# Substitutions in a minibinder against a propanediol utilization protein

The target is a propanediol utilization protein.

Target sequence: MKKSIGALEFRSISKGIEVSNEVVKKAFVEVSYLKSICPGKFFLIVNGDAGEVKEAIEFGEKLGEKYLVGSFIINSIHHDIINALKGKYSQKNIEDKAIGIMETGKVSSGILALDKTLKSSEVNLVKLQLAFGIGGKLVYIVSGDLSSVENGMREGQSILQEKDIINVSIIPFVHSEIAKNLIK

Starting binder sequence: ERLSDFSDEERAEVYRILAREASDDVVRPRANRLSDEQFELRSRFRRAYRAEFGISPLDAYRAQ

All structures and outcomes here are computed: each verdict comes from a model's score of the predicted interface, with no experiment behind it.

## R47->L + R50->L

What happens when two arginines in the binder's second helix become leucines? The pair is predicted to be beneficial, and this mutant becomes the incumbent. R47 sat near the target's K26, also positive, whereas L47 makes no lasting contact. L50 gives up a salt bridge to the target's E52 but still rests against its F28. Relief of repulsion may contribute, though neither substitution is tested alone.

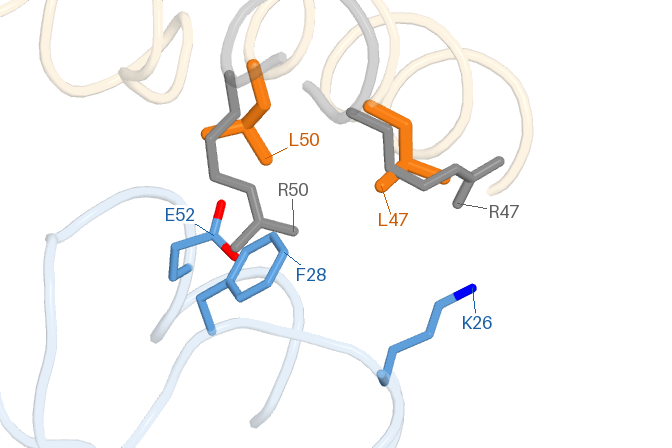
R47->L and R50->L near the target's K26, F28 and E52, with old side chains gray, new ones orange and target residues blue. Each close-up shows one of several predicted models, with close polar atoms joined by dashes; the description keeps to bonds found in a majority of the models.

## V27->M + R30->L + R42->K

How do two hydrophobic loop substitutions fare alongside a lysine in helix 2? The mutant is inferior by the score. M27 gains backbone hydrogen bonding and side-chain contact with the target's I73, while L30 only grazes the surface. However, R42 bridged the target's E55 and E58, and K42 holds only E58. Arginine's broader charged group may suit this acidic pair better.

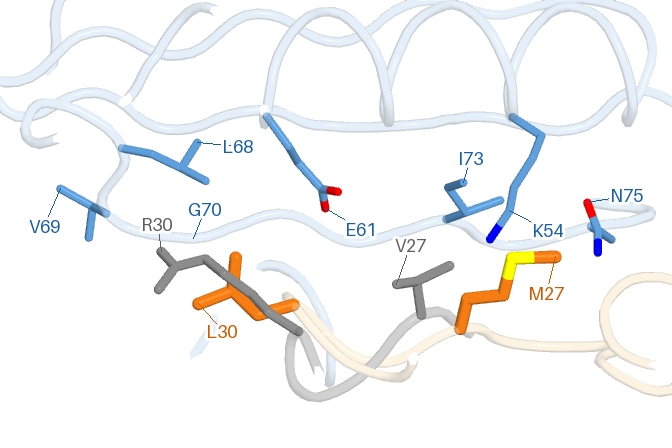
V27->M and R30->L, with target residues including E61, L68 and I73.

## R30->N + L58->S

Can the loop and helix 3 take smaller, polar residues? The change is predicted to be strongly deleterious. Binder position 30 has no steady contact before or after. L58, though, lay against the target's A50, G51 and K54, and serine just brushes G51. Neighboring binder residues lose contacts too, suggesting that the leucine helps seat this helix.

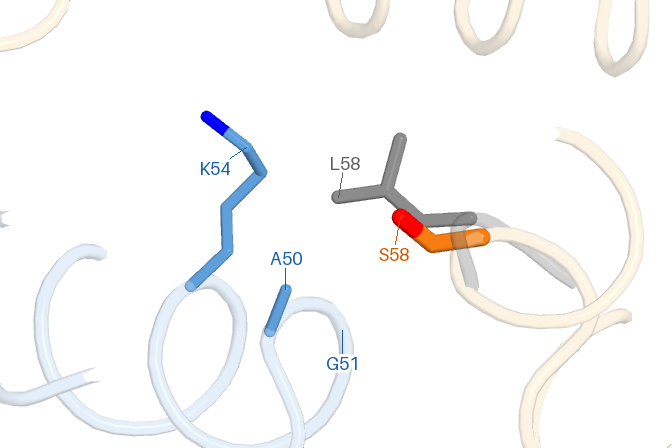
L58->S beside the target's A50, G51 and K54.

## R30->M + D36->E + R62->F

What about a loop methionine, a longer acid in helix 2 and an aromatic ring in helix 3? This mutant scores far below the incumbent. M30 skims the target's E61, and E36 preserves the salt bridge to its K62. The binder's R62 touched the target's N75 and hydrogen-bonded to S76; phenylalanine meets A50 instead. These modest shifts do not clearly explain so large a drop.

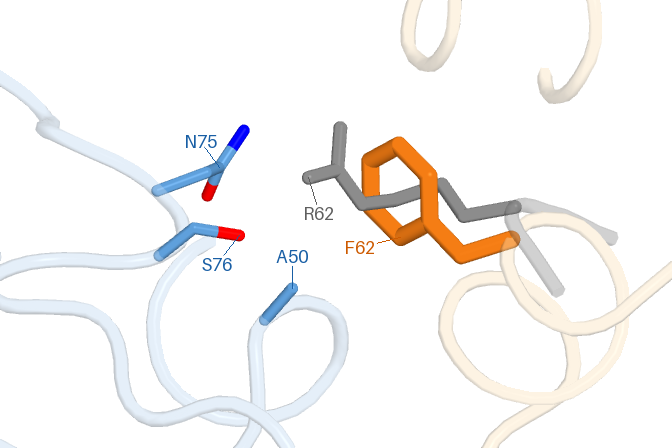
R62->F with the target's A50, N75 and S76.

## F39->N + D59->Y + R62->I

Does the binder tolerate an amide in helix 2 and two substitutions in helix 3? The result is far inferior by the score, and the model cannot place the mutant reliably. In the incumbent, F39 lies among the target's K26, E55, E58, F59 and K62, while D59 hydrogen-bonds to the target backbone at A50 and G51. Removing either could be costly, and R62's contacts are at stake as well.

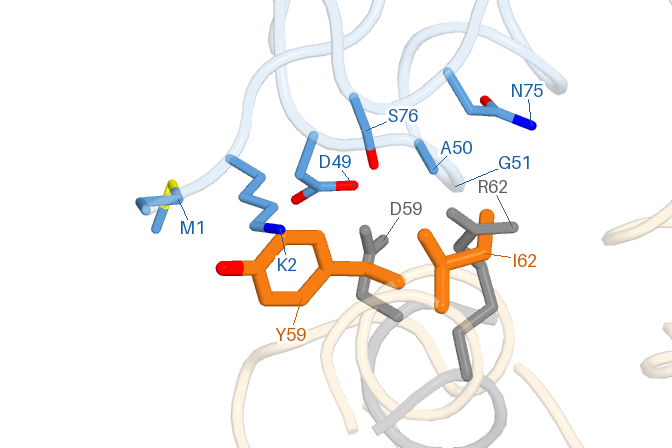
D59->Y and R62->I near target residues including D49, A50, G51, N75 and S76.

## R30->P + L58->E

What do a loop proline and a glutamate in helix 3 do? They are predicted to be highly deleterious, leaving the binder's position uncertain. R30 had no steady target contact, although proline could restrict the loop's shape. Glutamate puts a charge where L58 covered the target's A50 and G51, which offer no charge to pair with it.

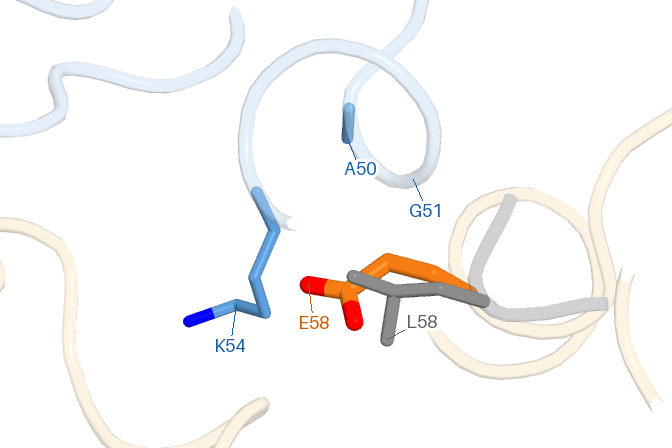
L58->E with the target's A50, G51 and K54.

## R30->K + R42->E + L50->T

How does a charge reversal in helix 2 fare with a nearby threonine and a loop lysine? The mutant is much inferior by the score, with no dependable binding geometry. E42 would bring a negative charge to the target's E55 and E58, formerly R42's partners, so repulsion is a likely cause. Threonine also offers less greasy surface than L50 did to the target's F28.

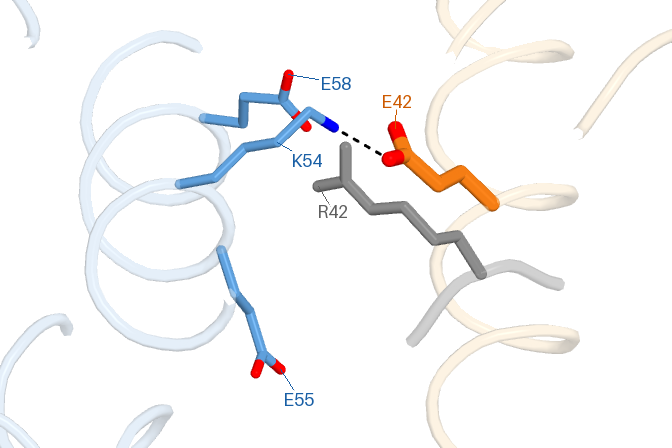
R42->E beside the target's K54, E55 and E58.

## R33->K + F39->L

Are two conservative swaps, in the loop and helix 2, tolerated? A heavily deleterious effect is predicted, and the model settles on no trustworthy complex. R33 formed a salt bridge with the target's E61, and F39 nestled against its F59 and the surrounding long side chains. Keeping the charge and greasiness is not enough here, perhaps because shape matters too.

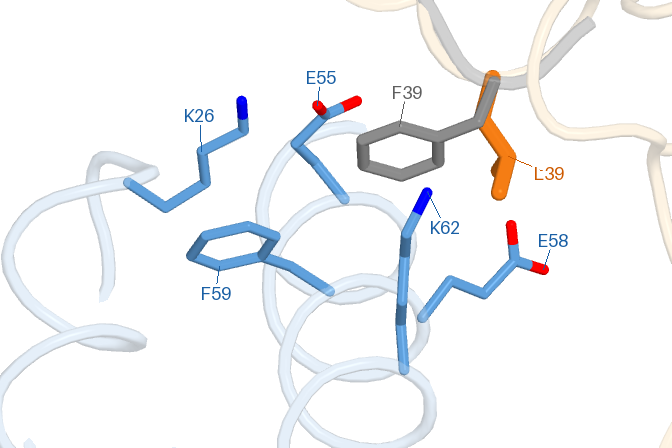
F39->L among the target's K26, E55, E58, F59 and K62.

## D24->N + R46->I

What if a loop aspartate and a helix 2 arginine both lose their charges? The mutant falls far short of the incumbent and cannot be positioned with confidence. D24's hydrogen bond to the target's N75 involved backbone, so it might survive. R46 bridged the target's E52 and E55 and hydrogen-bonded to the backbone of K26. Isoleucine's side chain can do neither, making it the likelier culprit.

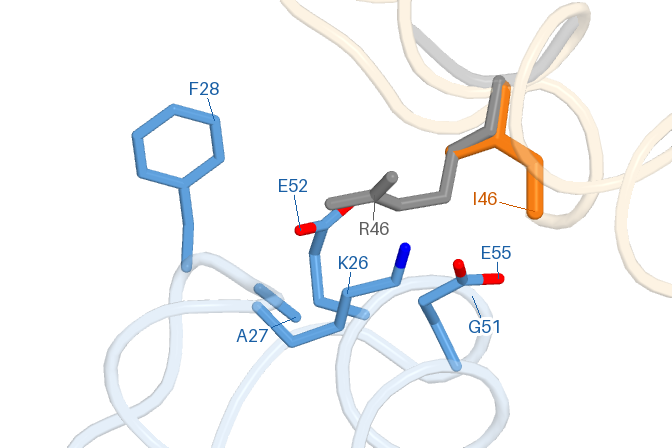
R46->I, laid onto the earlier design's pose, with target residues including K26, E52 and E55.

## V27->L + L58->E

Where does a loop leucine plus glutamate in helix 3 lead? This combination is predicted to be strongly deleterious. Like valine, L27 only brushes the target's strand around I73. The binder's E58 still meets the target's G51 and K54 but loses A50, and contacts with F28, D49 and S76 disappear elsewhere. Alongside the serine mutant, this suggests that position 58 prefers a hydrophobic side chain.

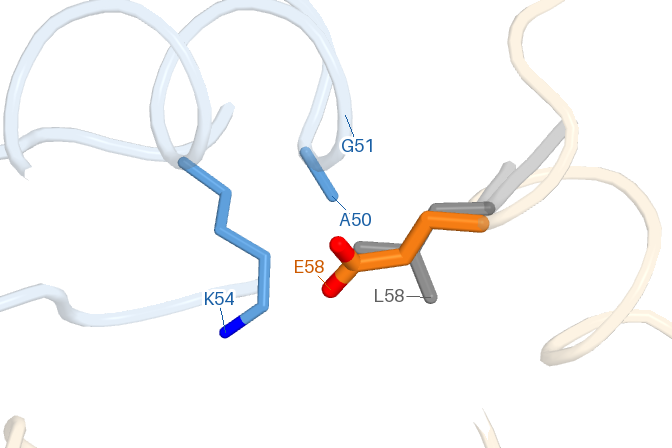
L58->E near the target's A50, G51 and K54.

## E21->D + R30->E + R46->K

How do a shorter acid in helix 1, a loop charge reversal and a lysine in helix 2 combine? They prove far inferior by the score, and the predicted placement is unreliable. E21 lay against the target's K54, while R30 had no steady partner. Lysine may fail to reproduce R46's links to the target's E52, E55 and K26, but the effects cannot be separated.

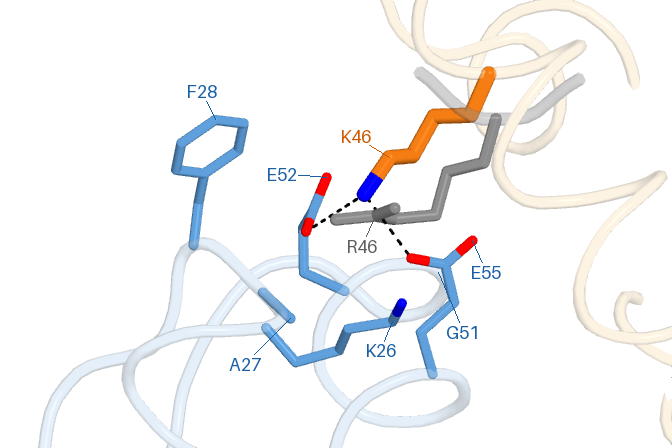
R46->K with target residues including K26, E52 and E55.

## F39->Q + D59->E

Can glutamine serve in helix 2, with a longer acid in helix 3? The pair is predicted to be markedly deleterious. Q39 retains none of the phenylalanine's steady contacts. E59 still hydrogen-bonds to the target's A50 backbone but loses G51. New hydrogen bonds from the binder's S56 to the target's D49 evidently do not compensate.

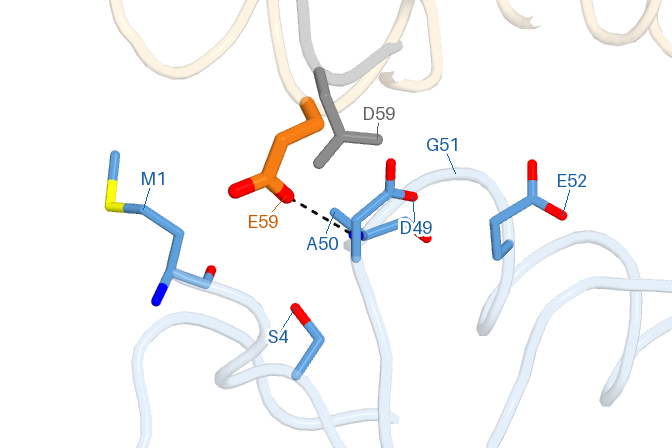
D59->E beside target residues including D49, A50 and G51.

## R33->L + R42->E

What follows when a loop arginine turns hydrophobic and one in helix 2 turns acidic? The mutant scores far lower, and its docking is uncertain. Neither new side chain can make the old salt bridges, from R33 to the target's E61 and from R42 to its E55 and E58. This acidic helix face probably needs positive partners.

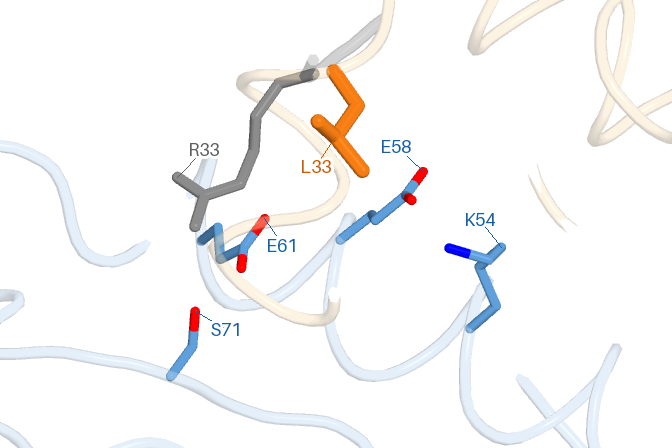
R33->L, laid onto the earlier design's pose, with the target's K54, E58, E61 and S71.

## R30->P + R42->M + L50->R

What if arginine returns to position 50 while two others become proline and methionine? The outcome is predicted to be very deleterious, with no reliable arrangement of the chains. Methionine cannot replace R42's salt bridges to the target's E55 and E58. The starting design docked with R50 against the target's F28 and E52, so suspicion falls more on M42 or the loop proline.

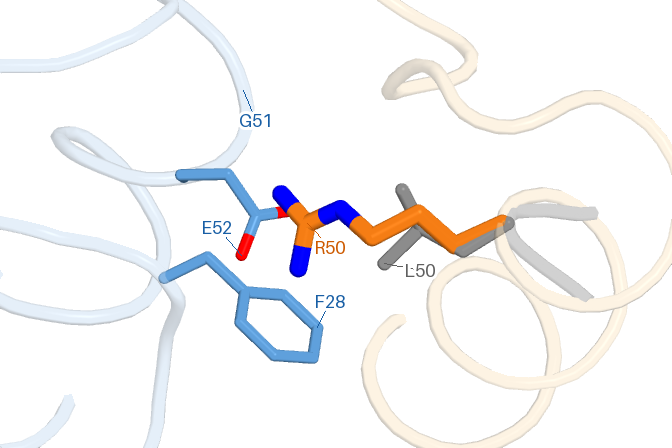
L50->R, laid onto the earlier design's pose, with the target's F28, G51 and E52.

## E21->D + D36->W + R62->M

What comes of a shorter acid in helix 1, tryptophan in helix 2 and methionine in helix 3? This mutant is far superior by the score and becomes the incumbent. D21 forms a salt bridge with the target's K54, as the binder's D24 now does too. W36 trades a salt bridge to the target's K62 for close contact with F59 and K62. M62 loses the hydrogen bond to the target's S76 but touches both A50 and N75.

Better charge pairing and added hydrophobic contact plausibly contribute. No single substitution can take the credit, and E21->D also appeared in a much inferior mutant.

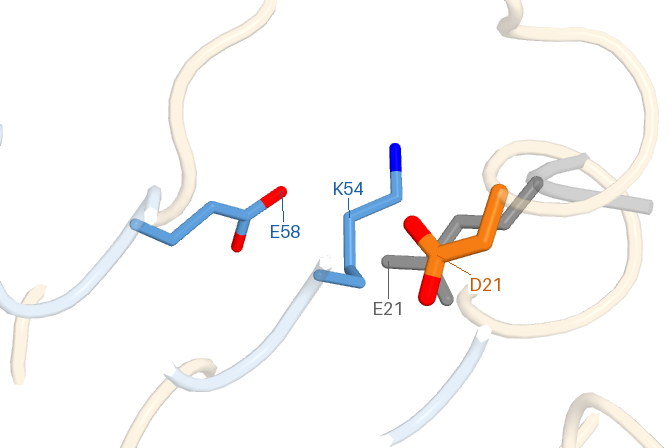
E21->D beside the target's K54 and E58.

## R33->A + L34->F + L50->M

How do alanine and phenylalanine in the loop fare with methionine in helix 2? They are predicted to be strongly deleterious. A33 loses the salt bridge to the target's E61. F34 leans on the target's E58 and K62, but L34's backbone hydrogen bond to K62 is gone, as is F39's contact there. M50 keeps the target's F28 and adds E52, apparently too little to offset these losses.

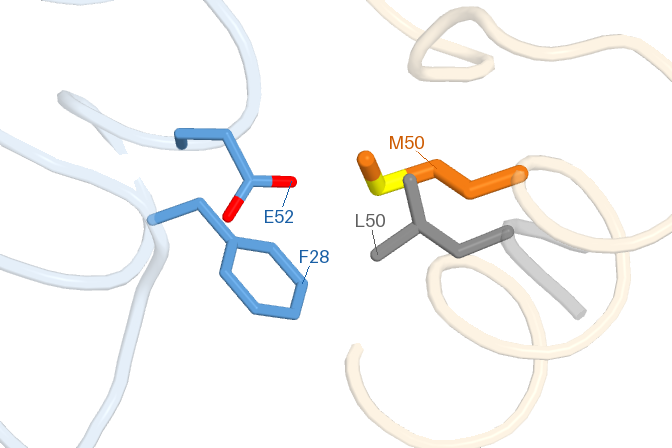
L50->M with the target's F28 and E52.

## D24->K + D25->I + F39->L

What if two loop aspartates are replaced and helix 2 loses its phenylalanine? The mutant is far inferior by the score. K24 loses the salt bridge to the target's K54, and D21's bridge goes too. I25 only grazes the target's I73, while L39 keeps just K62 of the ring's former neighbors. The binder's R20 gains a bridge to the target's E58 but also approaches the like-charged K54.

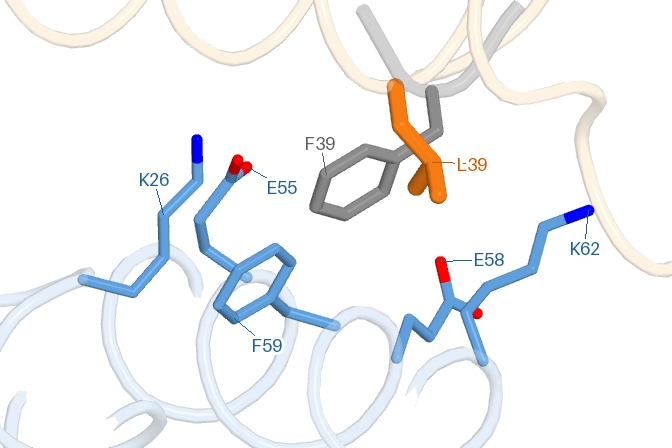
F39->L with the target's K26, E55, E58, F59 and K62.

## The resulting design

The best design carries E21->D + D36->W + R47->L + R50->L + R62->M. It is far superior to the start by the score, and its interface is predicted with confidence.

Final sequence: ERLSDFSDEERAEVYRILARDASDDVVRPRANRLSWEQFELRSRFRLAYLAEFGISPLDAYMAQ

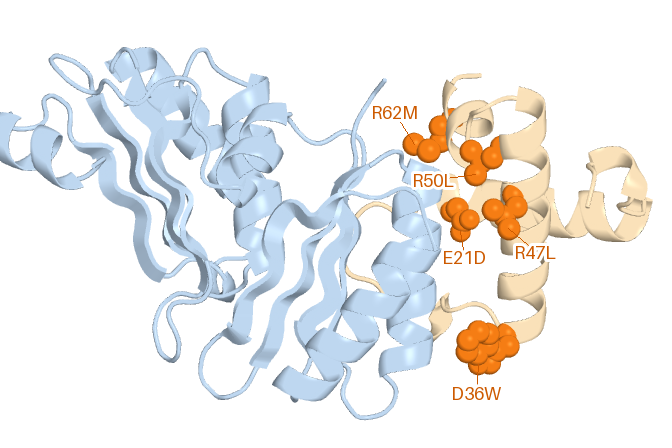
The whole final complex, with the target pale blue, the binder pale orange and side chains that differ from the start as orange spheres.

## What this target wants

The predictions favor arginines facing the target's acidic residues: R46 against E52 and E55, R42 against E55 and E58, and R28 and R33 near E61. The target's K54 is suited by acids, here the binder's D21 and D24.

They also favor well-fitted hydrophobic side chains. The binder's F39 and W36 meet the target's F59 and K62, L50 covers its F28, and L58 and M62 sit by its A50. The binder's D59 adds hydrogen bonds to the target backbone at A50 and G51.

The computed results argue against replacing the binder's F39, making position 58 polar, or exchanging R33, R42 or R46, even for lysine. A positive charge at position 47, beside the target's K26, may also be worth avoiding. Because every mutant combines substitutions, these preferences are inferences from recurring patterns and modelled contacts.